# Minibinder design against a bacterial PD-(D/E)XK endonuclease-like domain-containing protein

Target sequence: MAPYKRRTRNLYNPASDKPFSLSRSRAARFLECPRCFYLDRRLGFDRPDMPGWSLNSAVDHLLKNEFDGWRRKKEPHPMMTRNGIDAVPLAHPDLRTWRDDFQKYVGASVLHQETNLVLTGSIDDLWINTAGEWHVVDYKSTSSETPPSLDGEYRSGYKTQVEWYQWVFRQMGHPVSDTAYFVFANGLRGYRHFFNRLEFEVTILAHEGNDTWVEPAIFAIKDCLESDTIPDVSPTCDYCAYRHEIGQATSD

Starting binder: DAFFFLKLALDGEEVDDDDDDDDDDYVEVFVDVSKNDDGEYVFTFTVYTSDGQKFEFTIKAPADGGSVFEKAKYYAKQVLAKVVEKLAEEQ

A model of the two together, with the target as the first chain:
């Protein structure tokens, strides 16, 4: 059996004065399960990952290109008009930095001074309304027979994602609307034949976000990272449940 | 005053750009930008390697109205070249 190799880099060190980088995805891991977060960021036990879905990346890329066309024209995308959205795609010199993944410049970032954590994340898009406020925009691709919805337990992660970015851009000093938008590309499965084509139906859903949970979560994350005690199991974490069952099954 | 955080591959390779891929081998660059009495930008770079080494650099540049972040990225590449030289000297 090959030994497991613990990650030794990018670990939180309580004795260090170095600002520690905390991505949106890692913060989400904390919200799901503090123990998994601690094992990963403090101890270097990362969970095995499945490869991402390359088709979702292609959809995101094409949506970015499409909205960039309307951004250059300084006009709303027709789907924004059809939904009564009084905004246009934002033209900003730093948008490529905050959104684009070709150069590793870390997306949007802000230092939270009191915790010495650098909060990061890459957005999909920003729109600007006639009041001069920015809307956080996130692209989602799915293939479901039911209409897209933000309701339900599975969808709470989508809401916290955009609320994290609302907070980050506000800390950077930008005027951010409480309204975030999701651009859902739903792959249509109801066709008889493939013909080298998957058709999508695109829907825009609005979310009135609340970012007041973000800063308390940042402090909770800092407390977790500073502790020498592994956090309690999360009652809903399948990874913790699996680790427990396998540990019992394989111990002598 | 402004603050920027950058992740850059030390050997010139691009790092995966999704926000859940921060376990790659890269350097972290912290950039503080201020303006001095002469109206120049003063960029202070603090560079951490993935194994915990720390380097500090200062670069002054004219305030010419361009994006401060684009200037920070431009100078960060020069700073990385100096980090590579210092690491080679330790060999």
């Amino acid at each position: 059996m090959a030994p497991y190799k613990r990650r030794t880099r990018n670990l939180y060190n309580p004795a260090s004065d170095k600002p520690f980088s905390l991505s949106r995805s890692r913060a989400a891991r904390f919200l799901e399960c503090p123990r998994c977060f601690y094992l990963d960021r403090r101890l270097g036990f990362d969970r095995p990952d499945m490869p991402g879905w390359s088709l979702n990346s292609a959809v995101d890329h094409l949506l970015k290109n499409e909205f960039d066309g309307w951004r250059r024209k300084k006009e709303p995308h027709p789907m924004m008009t059809r939904n009564g959205i009084d905004a246009v795609p934002l033209a900003h010199p730093d948008l490529r930095t905050w959104r684009d993944d070709f150069q590793k410049y870390v997306g949007a970032s802000v230092l939270h001074q009191e915790t010495n954590l650098v909060l990061t994340g890459s957005i999909d898009d920003l729109w600007i309304n006639t009041a001069g406020e920015w809307h956080v925009v996130d692209y989602k691709s799915t293939s479901s027979e039911t209409p897209p919805s933000l309701d339900g337990e599975y969808r709470s992660g989508y809401k916290t994602q955009v609320e994290w970015y609302q907070w980050v851009f506000r800390q950077m000093g930008h005027p951010v609307s409480d309204t975030a938008y999701f651009v859902f590309a739903n792959g249509l499965r109801g066709y008889r034949h493939f013909f080298n084509r998957l058709e999508f139906e695109v829907t825009i859903l609005a979310h009135e976000g609340n970012d007041t949970w973000v800063e308390p979560a940042i402090f909770a994350i800092k407390d977790c990272l500073e502790s020498d005690t592994i956090p309690d199991v999360s009652p809903t974490c399948d990874y913790c449940a699996y680790r427990h069952e396998i540990g019992q099954a394989t111990s002598d | 005053d402004a603050f920027f955080f950058l992740k850059l591959a030390l050997d010139g390779e691009e790092v995966d750009d999704d926000d859940d891929d921060d376990d790659d081998d890269y350097v972290e660059v912290f950039v503080d930008v201020s303006k001095n009495d002469d109206g120049e930008y003063v960029f202070t770079f603090t560079v951490y390697t993935s194994d915990g080494q720390k380097f500090e650099f200062t670069i002054k540049a004219p305030a010419d109205g361009g994006s401060v972040f684009e200037k920070a990225k431009y100078y960060a590449k020069q700073v990385l070249a100096k980090v590579v030289e210092k690491l080679a000297e330790e060999q």

Nothing was tested at the bench, so all structures and effects on binding are model predictions.

Trial 1. F69H left predicted affinity about level with the starting design, the first incumbent. In the binder's first helix, histidine rested against target T97 as phenylalanine had. The more polar ring added no hydrogen bond, and the change was dropped.

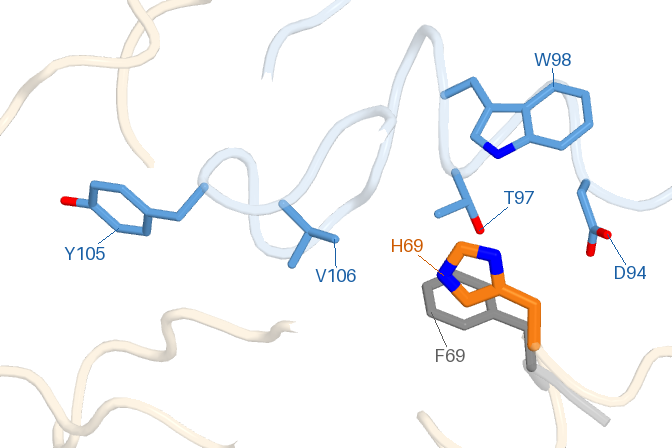
F69H near target D94 and T97, with the old side chain in gray, the new one in orange and target residues in blue. Only one of the repeated predictions is pictured each time, with dashes for its possible hydrogen bonds; some don't hold up in repeat predictions, and the text doesn't count them.

Trial 2. F5N+D22N+Y48Q was far inferior by the score, and the model could not place the binder reliably. Binder F5, in strand 1, had lain against target S21, V106, V118 and T120, and Y48, in strand 3, against target K18. Loop residue D22 had no stable partner. Trading two rings for polar amides plausibly cost packing, though no single change can be blamed.

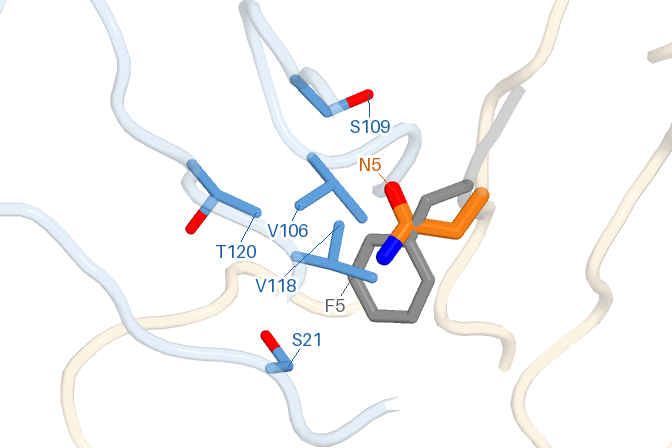
F5N overlaid on the earlier pose, near target S21, V106, V118 and T120.

Trial 3. With D17S+D18V+D25E+E28K, predicted affinity fell steeply and no dependable pose remained. Binder E28, in strand 2, had formed a salt bridge with target K18, which a lysine would be expected to repel. The other changes may also have mattered: in the binder's acidic loop, D17 had sat against the like-charged target D101, D18 had no regular contact, and D25 grazed target R9.

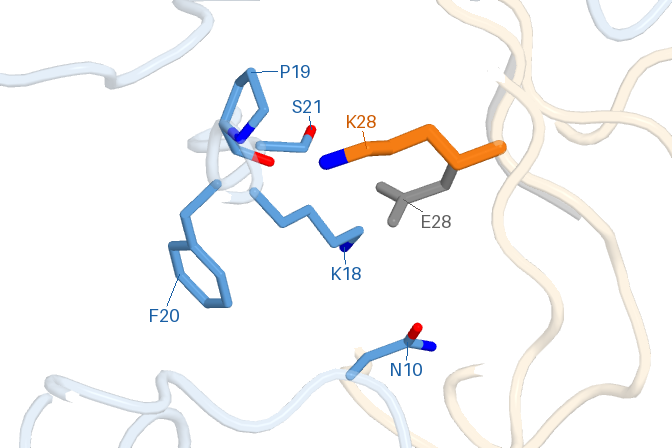
E28K overlaid on the earlier pose, near target N10, K18 and P19.

Trial 4. F69S was predicted to boost binding and became the incumbent. Serine kept the packing on target T97 and added hydrogen bonds to target D94 and T97, including one from its backbone to D94. A small hydroxyl probably fits this polar patch better than either ring did. Elsewhere, binder F3 reached target S109, Y48 reached target P19, and S67 bonded to the backbone of target P93.

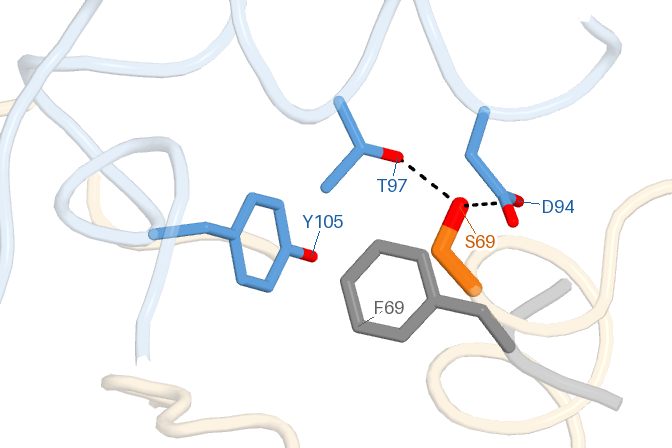
F69S beside target D94, T97 and Y105.

Trial 5. Y26N made little difference to predicted affinity and was not kept. The binder's strand 2 tyrosine had leaned on target R9, whereas asparagine only brushed it, suggesting that this packing contributed little.

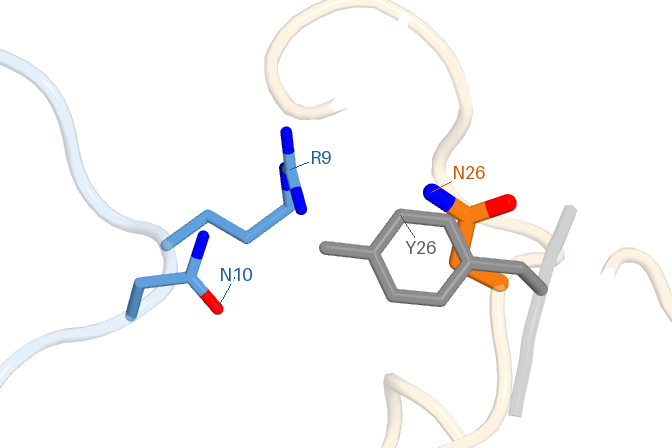
Y26N beside target R9 and N10.

Trial 6. F4N+S67Y+K73N was predicted to bind far more weakly, with no trustworthy placement. Binder S67, in the loop before the first helix, had hydrogen-bonded to target P93 and D94, where tyrosine may be too bulky. Helix residue K73 had bonded to target T97, paired with D101 and packed on Y105, although it lay near the like-charged R96. Binder F4 had only skimmed target S109. Their separate effects are unknown.

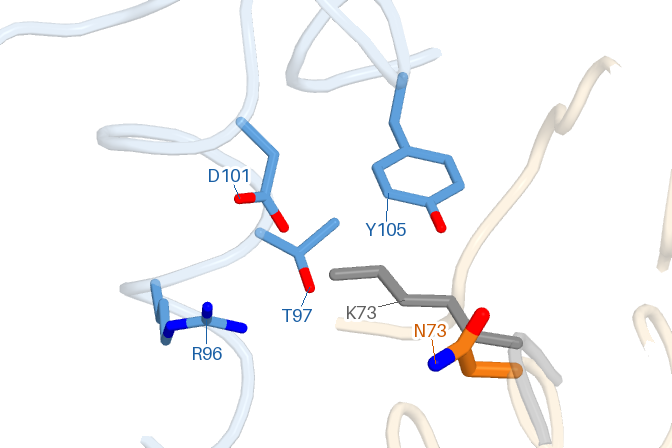
K73N overlaid on the earlier pose, near target R96, T97, D101 and Y105.

Trial 7. D17N was about even with the incumbent by the score and was set aside. The binder's loop aspartate had no lasting contact in that design, while asparagine lay against target Q103 and made a backbone-to-backbone hydrogen bond with it. These contacts brought no evident benefit.

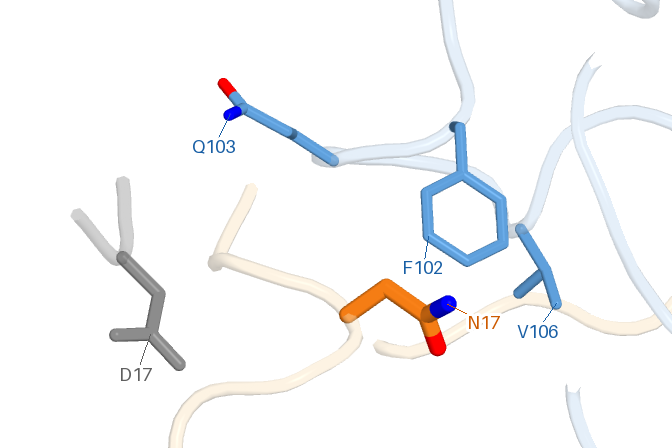
D17N near target F102, Q103 and V106, with the old binder overlaid on the new pose.

Trial 8. Predicted affinity rose with D16P+E28D+S50E, and all three were carried forward. Binder D28 kept the salt bridge to target K18 and now packed against it too. In a binder loop, E50 formed a salt bridge with target R9 where serine had had no steady partner. Position 16 stayed free of the target. Better pairing with these basic residues is a likely reason, but no change was isolated.

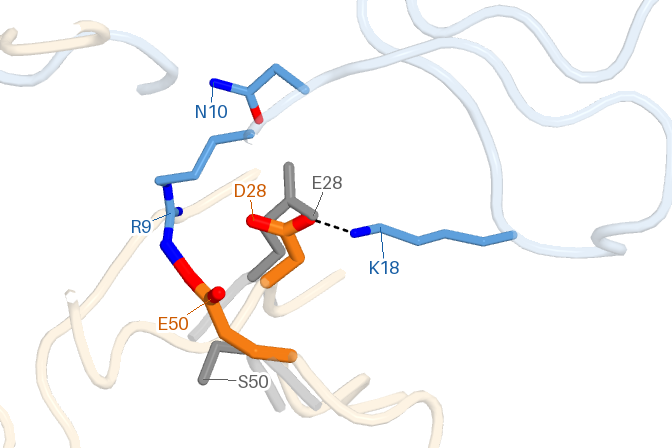
E28D+S50E beside target R9, N10 and K18.

Trial 9. F3I+E50Y+G66F+V68I was predicted to diminish binding sharply, leaving the pose uncertain. Binder F3, in strand 1, had covered target S109, V110, L111 and V118, with a backbone hydrogen bond to S109. Isoleucine may fill that largely hydrophobic patch less well. E50Y removed the charge paired with target R9, while G66F and V68I added bulk where the binder had grazed target P93 and bonded through its backbone to D94.

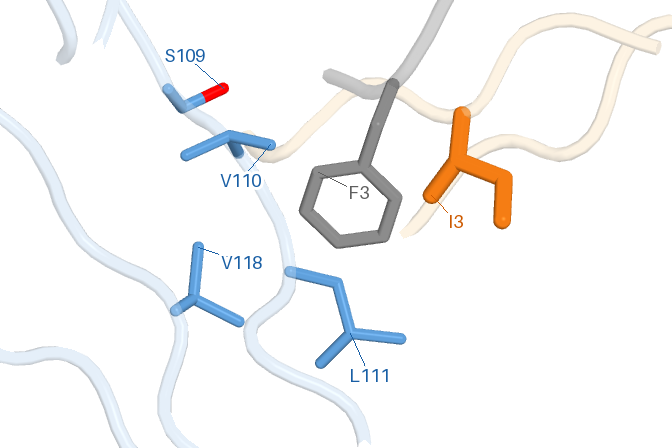
F3I beside target S109, V110, L111 and V118.

Trial 10. For F3M+E50Q+E70Q+K73R, predicted affinity was much lower, and the model found no convincing complex. The binder again lost the ring that had rested on target L111 and V118 and the acid that had paired with target R9. Those losses are the likelier causes, since binder helix residues E70 and K73 had made only glancing contact around target T97.

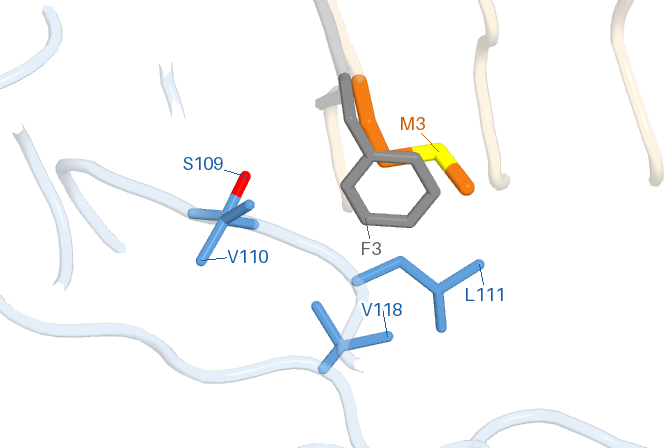
F3M beside target S109, V110, L111 and V118.

Trial 11. Y48H+E50R+S67T proved far inferior by the score and gave no reliable pose. Binder Y48 had packed on target K18 and P19, and histidine offers less surface. E50R put a positive charge where a salt bridge to target R9 had been, and S67T added a methyl group at the contact with target P93 and D94. Any of these could have contributed.

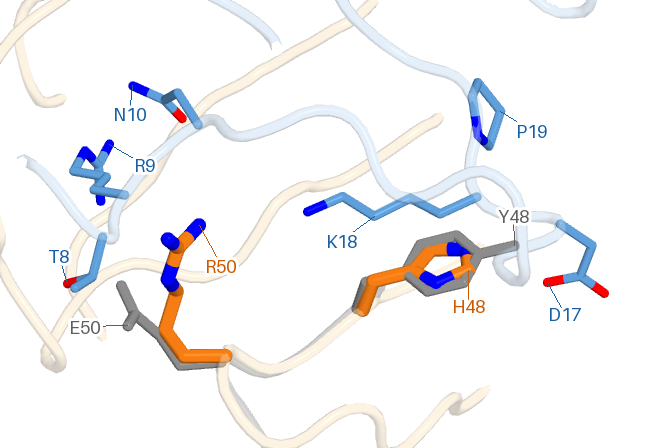
Y48H+E50R near target R9, D17, K18 and P19.

Trial 12. F5W+L6Y+S69N was predicted to bind more weakly than the incumbent. Binder W5 touched target S21, V106 and T120 but lost V118, and its strand neighbor at position 6 moved from target V106 to Y105. N69 kept a hydrogen bond to target D94 but lost serine's backbone bond and its contacts with T97. Binder V68 also lost its backbone bond to D94. A new bond from binder Y48 to the backbone of target D17 apparently did not compensate.

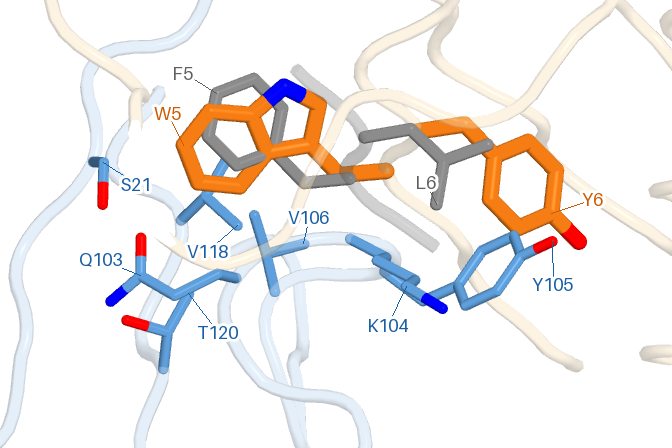
F5W+L6Y near target S21, Y105, V106, V118 and T120.

Trial 13. Predicted affinity rose substantially with F5P+D22L+D23E+G65E, which became the incumbent. Binder P5 kept contact with target V118 and exchanged S21 for S109. L22 packed on target R9, where aspartate had only grazed T8. E23 found no partner, and E65, like the glycine before it, just brushed target P93.

The binder's acidic loop also engaged: P16 made a backbone hydrogen bond to target R9, and D18 gained a salt bridge to R9 and a backbone bond to N10. Binder Y26 and E50 lost R9, and F30 lost target V118. The loop's new contacts may explain the gain, but the four changes share the credit.

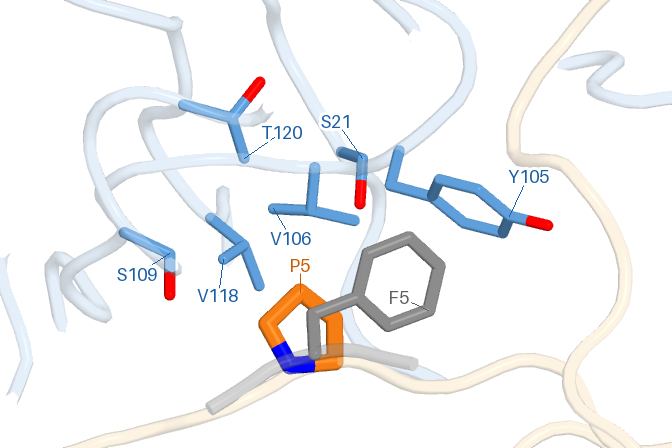
F5P near target S21, S109 and V118.

Trial 14. With P5M+P16Q+D21Y+Y26Q, predicted affinity was lower. Binder M5 held target V118 but shifted from S109 to S21. Q16 lost proline's contacts with target R9 and Y105, and Y21 lost aspartate's hydrogen bond to target T8. Position 26 still hardly touched R9. Binder F30 regained target V118, but E14, D18 and D19 lost contacts with target Y105, N10 and R7, respectively, which suggests that the loop had loosened.

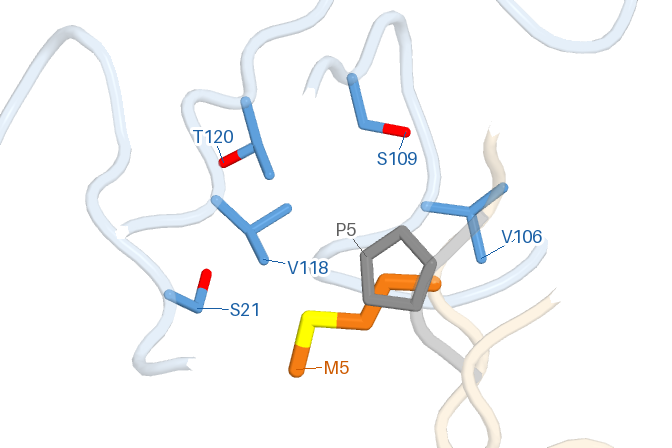
P5M near target S21, S109 and V118.

Trial 15. K73R left predicted affinity essentially unchanged and was not adopted. The binder's lysine had no stable contact by then, and arginine reached target Y105, while binder D21 lost its hydrogen bond to target T8. This near tie hints that K73R was not the main problem in trial 10, although the surrounding design differed.

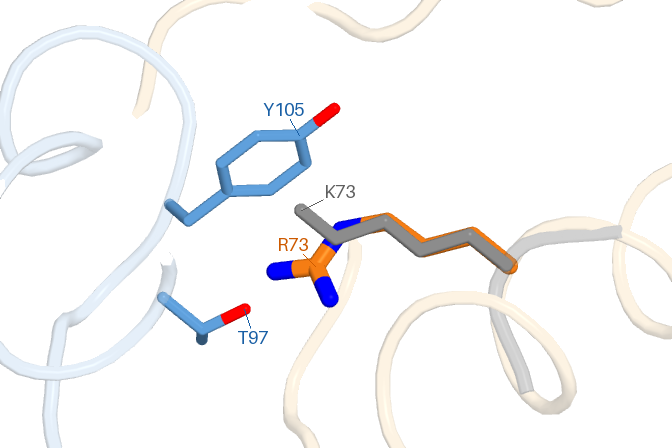
K73R beside target T97 and Y105.

The best design was that of trial 13, carrying F5P+D16P+D22L+D23E+E28D+S50E+G65E+F69S. It was predicted to bind far more tightly than the start, with a confidently modelled interface.

Final binder: DAFFPLKLALDGEEVPDDDDDLEDDYVDVFVDVSKNDDGEYVFTFTVYTEDGQKFEFTIKAPADEGSVSEKAKYYAKQVLAKVVEKLAEEQ

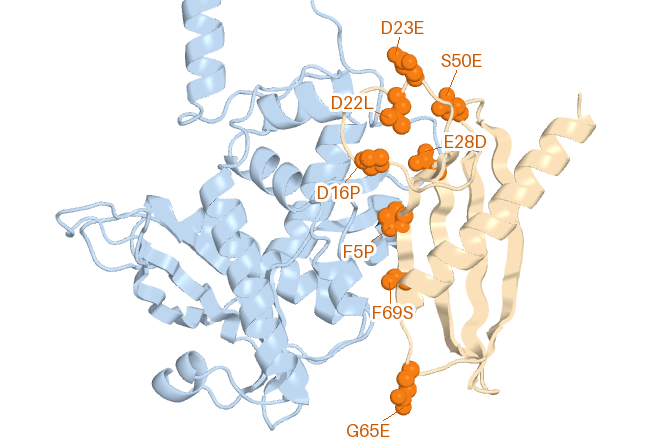
The final complex, with the target in pale blue, the binder in pale orange and side chains that differ from the start as orange spheres.

The predictions favor a small hydroxyl at binder position 69, facing target D94 and T97, the only improvement traced to a single change. They also favor serine at binder 67, beside target P93 and D94. On the target's strands, the best design placed F3 against L111 and V118, and a compact P5 against S109 and V118. Around target K18 and P19, it used aromatic F30 and Y48 and an acid at 28.

The target's basic residues appear to suit an acidic loop. Binder D18 paired with target R9, and D19 with R7, R26 and R41, despite lying near target D40 and D46. Binder D21 bonded to target T8, while P16 and L22 packed on target Y105 and R9, respectively.

The predictions argue against positive charges facing target K18 or R9, added bulk near P93 and D94, and replacing the rings at binder 3 and 48, though these cautions all rest on combined changes. Single substitutions at binder 17, 26 and 73 made little predicted difference.